User: The target is the putative pterin-4-alpha-carbinolamine dehydratase of Rickettsia canadensis: MTVLSEKKCIPCEGGVPPLEKKEIDKLLAELQNEWQVNELGHLYKKYKFPNFVKALDFANKIAAIAEQEVHHPNLNISWGVCNVEIWTHKINGLTENDFILAAKIESKI

The starting binder is an antibody Fv: VH: QVQLVQSGAEVKKPGASVKVSCKAFGYTFTKFVIHWVRQAPGQGLEWVGWIVAKDGGTNYAQKFQGRVTMTRDTSISTAYMELSRLRSDDTAVYYCARDRFEVRGLDIWGQGTMVTVSS VL: DIQMTQSPSSVSASVGDRVTIACRASESVRSFLNWYQQRPGKAPQLLIYAATNLYSGVPSRFSGSGSGTDFTLTINSLQPEDFATYYCQQNYGGISTFGGGTKLEIK

The predicted pose of the binder on its target:
Amino acid sequence: MTVLSEKKCIPCEGGVPPLEKKEIDKLLAELQNEWQVNELGHLYKKYKFPNFVKALDFANKIAAIAEQEVHHPNLNISWGVCNVEIWTHKINGLTENDFILAAKIESKI
Amino acid sequence: QVQLVQSGAEVKKPGASVKVSCKAFGYTFTKFVIHWVRQAPGQGLEWVGWIVAKDGGTNYAQKFQGRVTMTRDTSISTAYMELSRLRSDDTAVYYCARDRFEVRGLDIWGQGTMVTVSS
Amino acid sequence: DIQMTQSPSSVSASVGDRVTIACRASESVRSFLNWYQQRPGKAPQLLIYAATNLYSGVPSRFSGSGSGTDFTLTINSLQPEDFATYYCQQNYGGISTFGGGTKLEIK
Repeated sequence: MTVLSEKKCIPCEGGVPPLEKKEIDKLLAELQNEWQVNELGHLYKKYKFPNFVKALDFANKIAAIAEQEVHHPNLNISWGVCNVEIWTHKINGLTENDFILAAKIESKI
Repeated sequence: QVQLVQSGAEVKKPGASVKVSCKAFGYTFTKFVIHWVRQAPGQGLEWVGWIVAKDGGTNYAQKFQGRVTMTRDTSISTAYMELSRLRSDDTAVYYCARDRFEVRGLDIWGQGTMVTVSS
Repeated sequence: DIQMTQSPSSVSASVGDRVTIACRASESVRSFLNWYQQRPGKAPQLLIYAATNLYSGVPSRFSGSGSGTDFTLTINSLQPEDFATYYCQQNYGGISTFGGGTKLEIK
């Protein structure tokens, strides 16, 4: 378990602080598990499964975590694949909450 | 070759609305954020807001909340800013500008659109 | 909104001079501070991003420093093309604001 997975997402209020490049790099190293930042600057991982139903089951597990954290990813589901994209919409960027959500996903799968 | 091209100058009466367009060339429009910045004659730069080209998410300066609407059409790589209930102090040059995630700065600017509000 | 205070509002200087321009934020913006140059009748151009990074194609006589609330743009060995207005901008937390500008005039 990473220290991140034990944290709680903090609701946005009055200007959400974006992460600096060095903080993103540190949190990526801490998170591991093939998470990356895509060209849009969003936290991203592709999960693979034997079939569509297994990918959908995984998406439902993510939904439960996202509701508990009140922080929601974009999910793209296709045959044997669930793509997970996490970012903070209010700033169109990354905050610690994005990494907390990713870490909780990793800890509960 | 990378550029933002804006619609032409507008003259409006108080109470009217204006919609300025900003067309992107030479890059993938949906990978970036478009900001709108205005400048009254002889004055400094004033940030109006941004729109995420991919999903249409917006954020506006408090001063413009309720009067400004930013939209985009990804099929023609174009962003729009509409300002309603115009008043004389809305007279300004309106710029669109591209924000890049790695930079978080406005690296490409449109040529500006003069909006004149007069009775 | 985070207010940006820029000083001085204008500077008179000669070619070859060293010029400094200050920018102060009403609360910390960490390193999310940019500098722009605007020549008369033209759109602004990005000079410095993330407080200290020189944007591509910008001459090395420009430099930025600071973090948190206090920032400085420095122009070493002023050139004729540097006579323009300079703006700082914070791009922190989803709401952006500009400083009031500093007009750099030839003496």

Where do they meet?

Model: Every structure and binding outcome here is a computational prediction, not a measurement. Numbering runs sequentially along each chain.

VL meets the target stretch from Pro17 to Glu23. VL Arg30 forms salt bridges with Glu20 and Glu23, VL Ser31 hydrogen-bonds to Glu20, and VL Phe32 and Tyr92 rest on Pro18 and Pro17, respectively. VH Lys31 and Phe101 cover target Glu39 to Gly41, VH Trp50 and Val52 lie against target Lys90 to Asn92, and VH Arg104 reaches target Pro18.

User: What happens with VH Val33 to Tyr, VL Arg30 to Gly and VL Tyr92 to Met?

Model: This mutant ranks far worse than the starting design, which remains the parent. Glycine cannot bridge to target Glu20 and Glu23, methionine removes the ring against Pro17, and tyrosine adds bulk where valine only grazes Asn92. The mutant has no reliable placement, and the three effects cannot be separated.

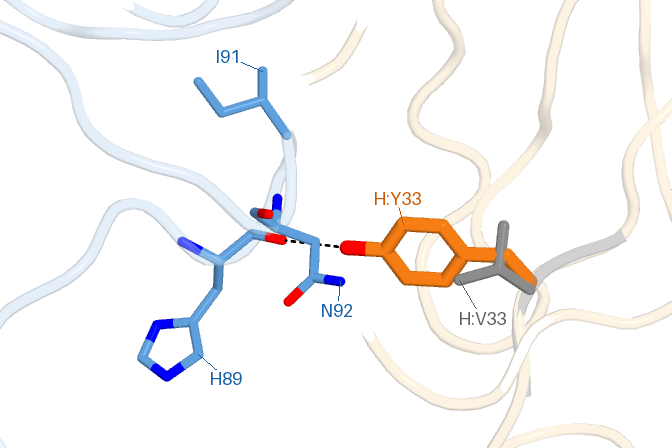
VH Val33 to Tyr near target His89, Ile91 and Asn92, with the parent overlaid on the mutant's pose, the old side chain gray, the new orange and target residues blue. Here and below, any dashes link polar atoms that lie close in one sampled model; the text follows the consensus of the predictions, so the two can differ.

User: And VH Gly57 to Ala?

Model: It is slightly inferior by the score. This CDR-H2 glycine has no consistent target contact, and the mutant's pose is uncertain, so contacts do not explain the drop.

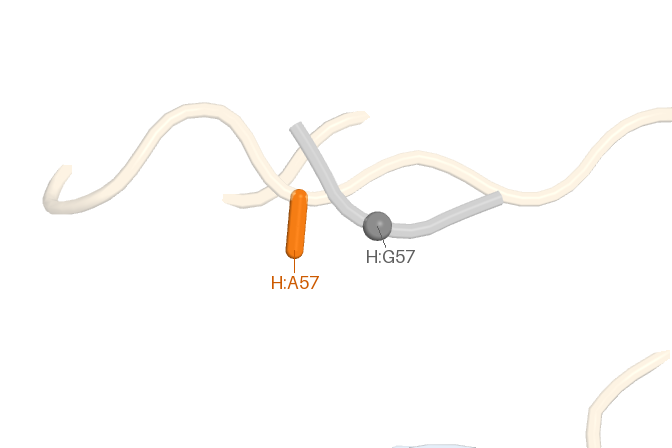
VH Gly57 to Ala, with no target residue near enough to draw.

User: What about VH Phe32 to Lys, VH Phe101 to Trp and VL Asn53 to Asp?

Model: The mutant ranks slightly better and becomes the parent. In CDR-H3, phenylalanine rests only on target Gly41, whereas the larger tryptophan also covers Lys21, Val37, Glu39 and Leu40 and hydrogen-bonds to the Asn38 backbone. VH Lys32 gains a salt bridge to target Glu39, while VL position 53 stays out of contact. Both VH substitutions plausibly help, but neither is tested alone.

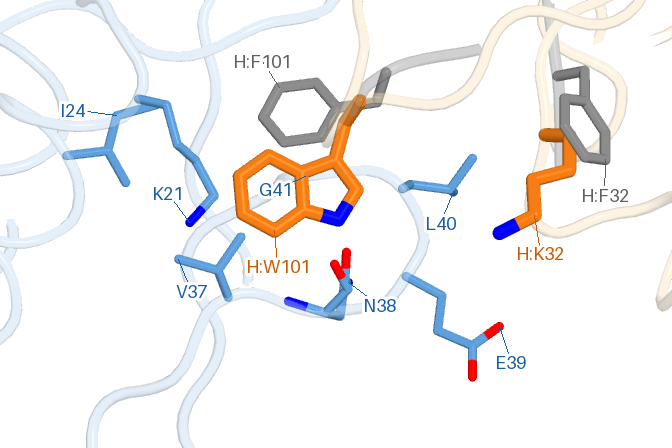
VH Phe101 to Trp and Phe32 to Lys, with target Lys21, Ile24 and Val37 to Gly41.

User: How does VL Phe32 to Gln fare?

Model: It ranks about level, so the parent stays. The ring lies against target Pro18 and Glu20, which glutamine only brushes. Two hydrogen bonds disappear elsewhere, while one forms between VH Asn59 and the target Lys90 backbone, perhaps compensating in part.

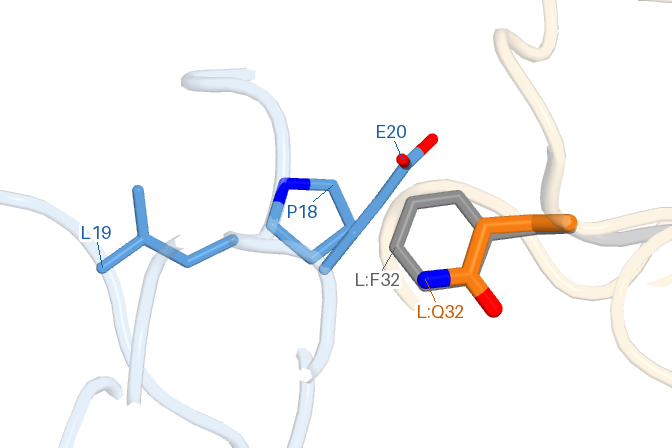
VL Phe32 to Gln beside target Pro18, Leu19 and Glu20.

User: And VH Trp50 to Gln with VL Arg30 to Tyr and VL Gly94 to Phe?

Model: That is a far poorer predicted binder, with no dependable pose. It removes the indole against target Asn92 and the charge paired with Glu20 and Glu23, and puts a ring where glycine skims Lys90 and Ile91. Any of these could contribute.

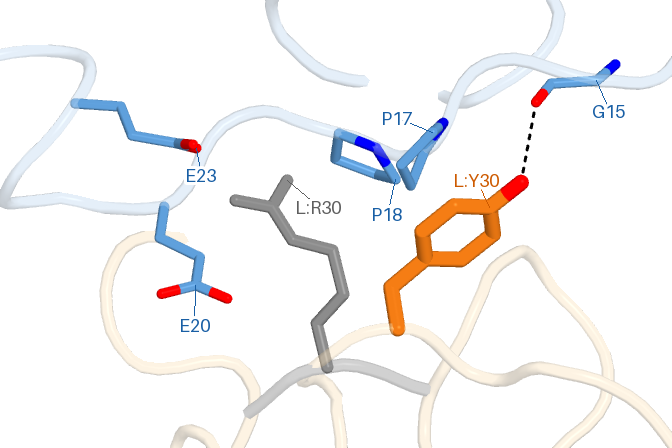
VL Arg30 to Tyr with target Pro17, Pro18, Glu20 and Glu23.

User: What does VL Gly93 to Leu do?

Model: The ranking hardly moves, and glycine stays. Glycine lightly touches target Pro18 and Ile91. Leucine also reaches Gly14, Val16, Pro17 and Lys90, but settles firmly against none, which may be why the extra reach earns nothing.

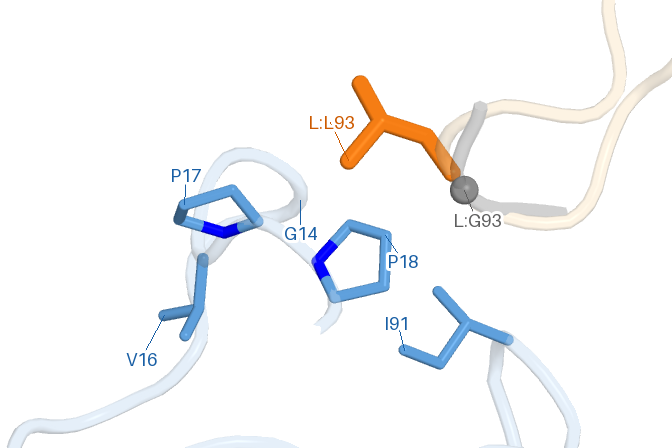
VL Gly93 to Leu among target Gly14, Val16, Pro17, Pro18 and Ile91.

User: And its neighbor, VL Gly94 to Gln?

Model: It is about equal by the score and is not kept. Glancing contacts with target Lys90 and Ile91 give way to packing against Gly14 and Lys90, and VH gains hydrogen bonds to the target backbone nearby. However, VH Trp101 loses its contacts with target Asn38 and Glu39, so gains and losses may cancel.

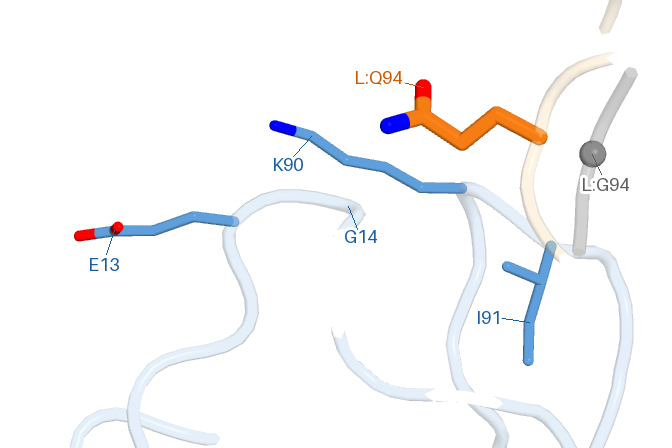
VL Gly94 to Gln near target Glu13, Gly14, Lys90 and Ile91.

User: What about VH Lys54 to Arg?

Model: The modelled interaction gets stronger, and this becomes the parent. Both side chains lie against target Leu40 and form a salt bridge with Glu85. Arginine's broad, flat guanidinium may pair better with the carboxylate, though that is an inference, since the contacts themselves are unchanged.

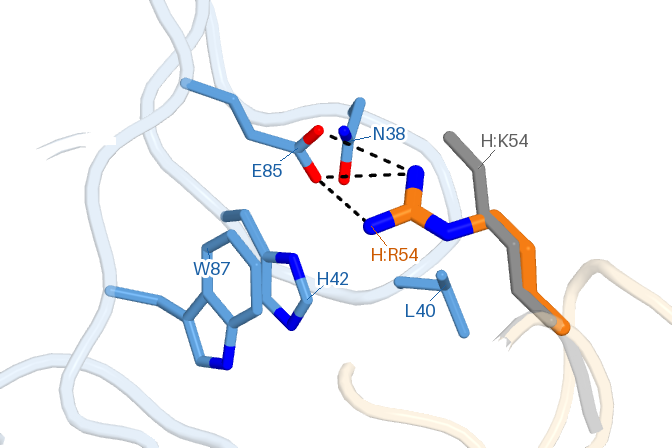
VH Lys54 to Arg with target Leu40, His42, Glu85 and Trp87.

User: How about VL Arg30 to His?

Model: It is less likely to bind, by the model. Arginine pairs with target Glu20 and Glu23 and hydrogen-bonds to the Pro18 backbone. Histidine, shorter and mostly neutral, merely grazes Pro17 and Glu20, suggesting that this acidic patch needs reach and positive charge.

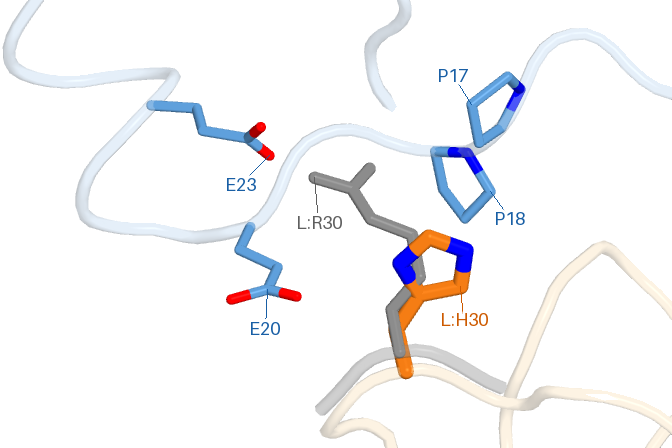
VL Arg30 to His beside target Pro17, Pro18, Glu20 and Glu23.

User: And VH Arg104 to Gln?

Model: It ranks much the same, and the parent stands. This CDR-H3 arginine now only brushes target Ile91 and Asn92, so little seems lost when glutamine makes no lasting contact.

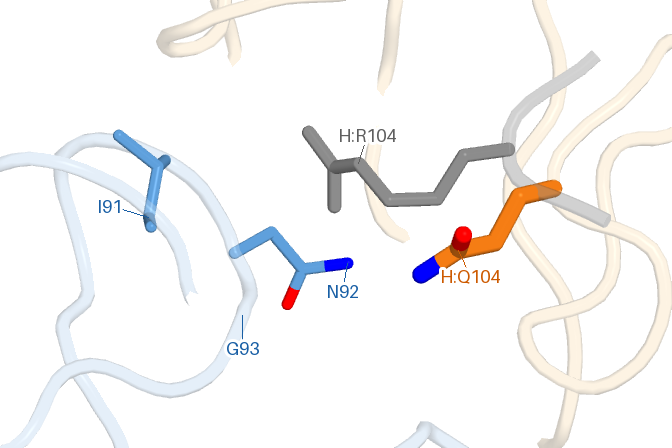
VH Arg104 to Gln near target Ile91, Asn92 and Gly93.

User: What happens with VH Lys31 to Ser?

Model: It is superior by the score and becomes the parent. Serine stays against target Glu39, replacing lysine's salt bridge with a hydrogen bond. VH Lys32 also loses its bridge to that glutamate, while VH Val52 gains packing against target Leu40. A small polar residue may let this region fit more closely.

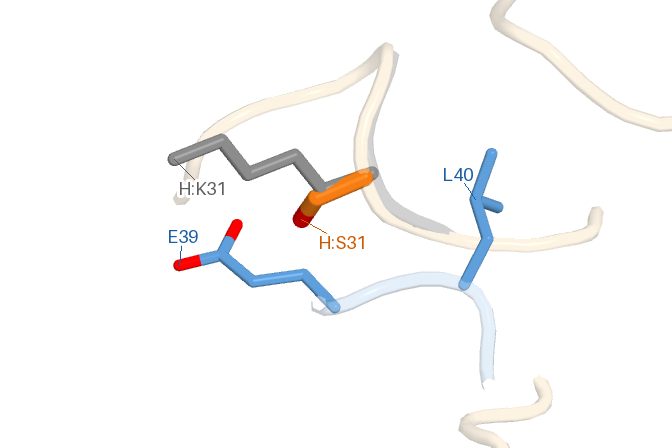
VH Lys31 to Ser beside target Glu39 and Leu40.

User: What about VL Arg30 to Tyr on its own?

Model: It ranks far worse, and the model cannot place it reliably. A neutral ring cannot replace arginine's salt bridges to target Glu20 and Glu23. This substitution could account for the earlier drop in the triple mutant containing it, though that does not clear the other two.

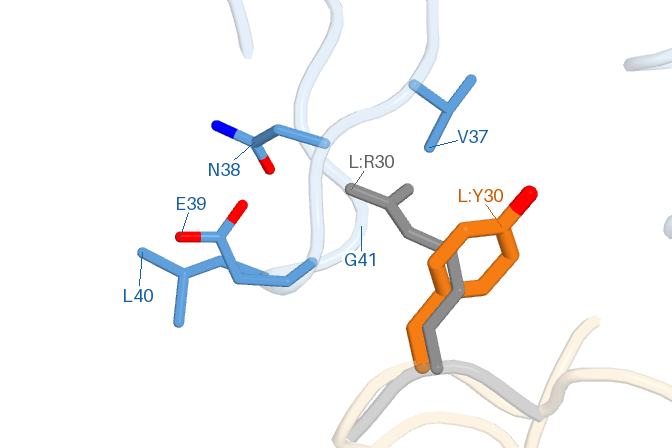
VL Arg30 to Tyr with target Val37 to Gly41, the parent overlaid on the mutant's pose.

User: And VL Phe32 to Tyr?

Model: It is far inferior by the score. Tyrosine keeps the packing against target Pro18 and Glu20 and adds hydrogen bonds to the Leu19 and Glu20 backbone. Meanwhile, VH Trp50, Val52 and Asn59 lose contacts with target Ile91, Leu40 and Lys90, respectively. Accommodating the hydroxyl may shift the whole Fv, so that a local gain costs contacts across the interface.

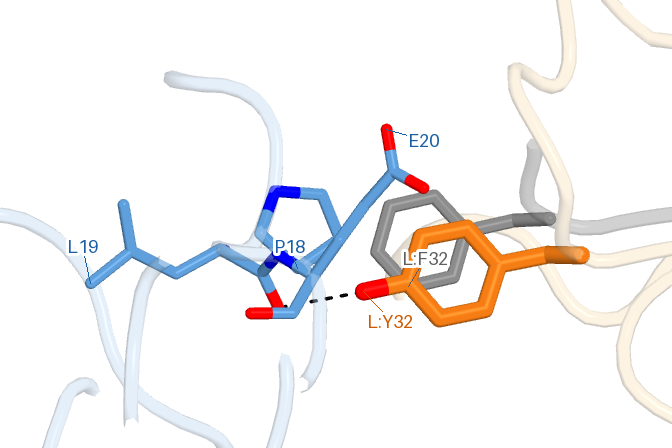
VL Phe32 to Tyr with target Pro18, Leu19 and Glu20.

User: How does VH Asp55 to Met fare?

Model: The modelled interaction gets weaker. Methionine settles against target Trp87, which aspartate only skims, but VH Trp50 loses target Ile91 and VL Ser31 loses its backbone hydrogen bond to target Glu20. Those losses may outweigh the new hydrophobic contact.

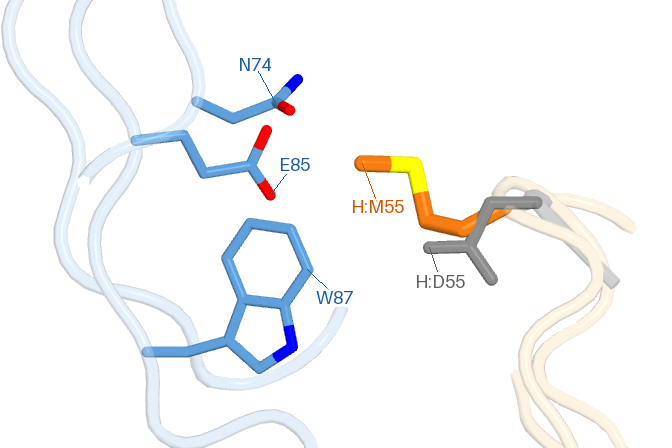
VH Asp55 to Met near target Asn74, Glu85 and Trp87.

User: What about VH Ser31 to Lys, VH Ala53 to Pro and VL Gly93 to Glu?

Model: The mutant roughly ties with the parent, which stays. The salt bridges to target Glu39 return, VL Glu93 presses on target Pro18 where glycine only brushes it, and VH position 53 remains out of contact. CDR-H2 loses contacts along target Lys90 to Asn92. Since lysine alone ranks below serine, the other substitutions may offset its return.

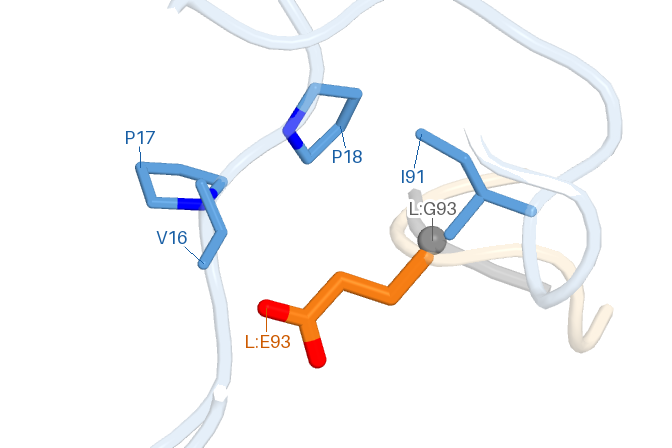
VL Gly93 to Glu beside target Val16, Pro17, Pro18 and Ile91.

User: And VH Arg104 to Thr?

Model: It is far less likely to bind, by the model, and has no trustworthy pose. Arginine's faint contacts with target Ile91 to Gly93 do not explain this, especially as glutamine is tolerated. Threonine branches close to the backbone and might distort CDR-H3 where longer, flexible side chains do not.

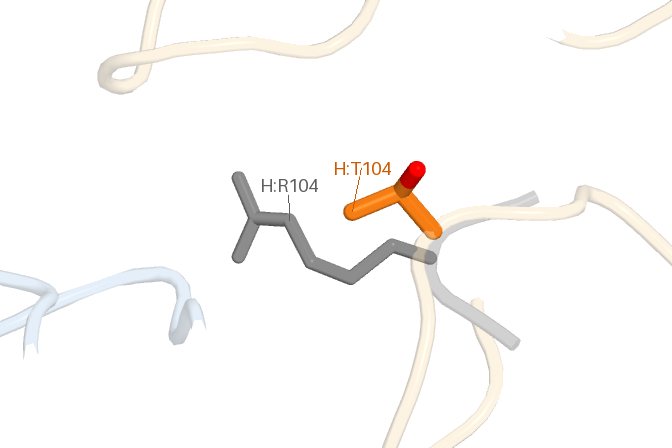
VH Arg104 to Thr, the parent overlaid on the mutant's pose, with no target residue near enough to draw.

User: What do VH Thr30 to Met, VH Trp101 to Val and VL Arg30 to Ile do?

Model: They give a far poorer predicted binder, whose placement is uncertain. Valine is too small to span target Lys21, Val37, Leu40 and Gly41 as tryptophan does, and isoleucine cannot pair with Glu20 and Glu23. VH Thr30 only grazes target Leu40. The individual costs cannot be separated.

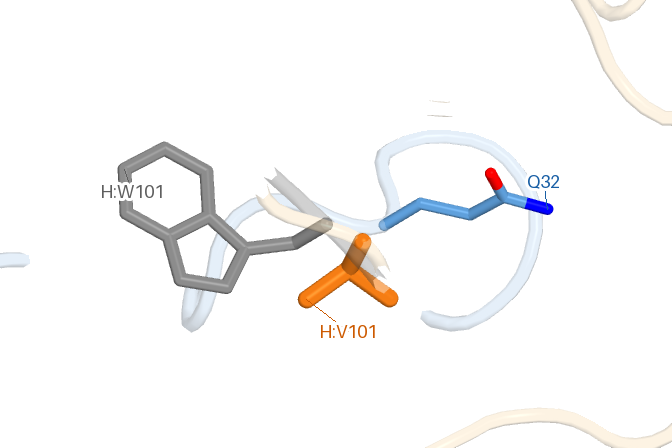
VH Trp101 to Val with target Gln32, the parent overlaid on the mutant's pose.

User: Which design ranks best overall?

Model: The one carrying VH Lys31 to Ser, Phe32 to Lys, Lys54 to Arg and Phe101 to Trp, plus VL Asn53 to Asp: VH: QVQLVQSGAEVKKPGASVKVSCKAFGYTFTSKVIHWVRQAPGQGLEWVGWIVARDGGTNYAQKFQGRVTMTRDTSISTAYMELSRLRSDDTAVYYCARDRWEVRGLDIWGQGTMVTVSS VL: DIQMTQSPSSVSASVGDRVTIACRASESVRSFLNWYQQRPGKAPQLLIYAATDLYSGVPSRFSGSGSGTDFTLTINSLQPEDFATYYCQQNYGGISTFGGGTKLEIK

It ranks far better than the start, and its interface is predicted with moderate confidence.

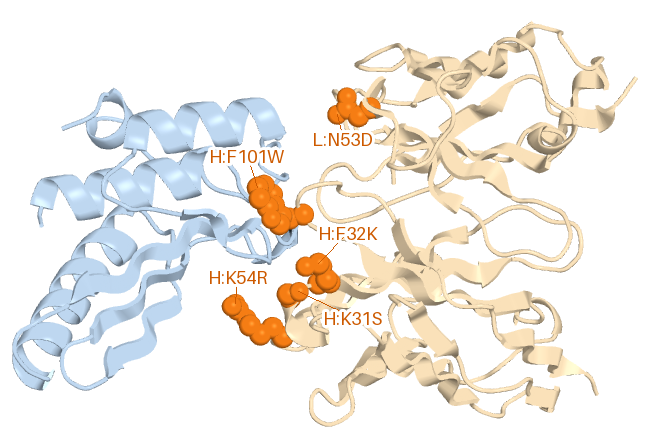
The whole final complex, target pale blue and binder pale orange, with side chains that differ from the start as orange spheres.

User: What does this target want from a binder?

Model: The predictions favor arginine at two acidic sites: VL position 30 against target Glu20 and Glu23, and VH position 54 against target Glu85. Opposite charge is not always preferred, since at target Glu39 they favor a small, hydrogen-bonding VH Ser31.

The favored design spreads VH Trp101 over target Lys21, Val37, Leu40 and Gly41, though its separate benefit is untested. VH Trp50, Val52 and Asn59 hold target Lys90 to Asn92, while VL Ser31, Phe32 and Tyr92 supply hydrogen bonds and aromatic packing along target Pro17 to Glu20.

The predictions disfavor replacing VL Arg30, or introducing VL Tyr32, VH Met55 or VH Thr104, and larger side chains at VL positions 93 and 94 bring no clear gain. A new contact seems worthwhile only when the rest of the interface stays largely in place.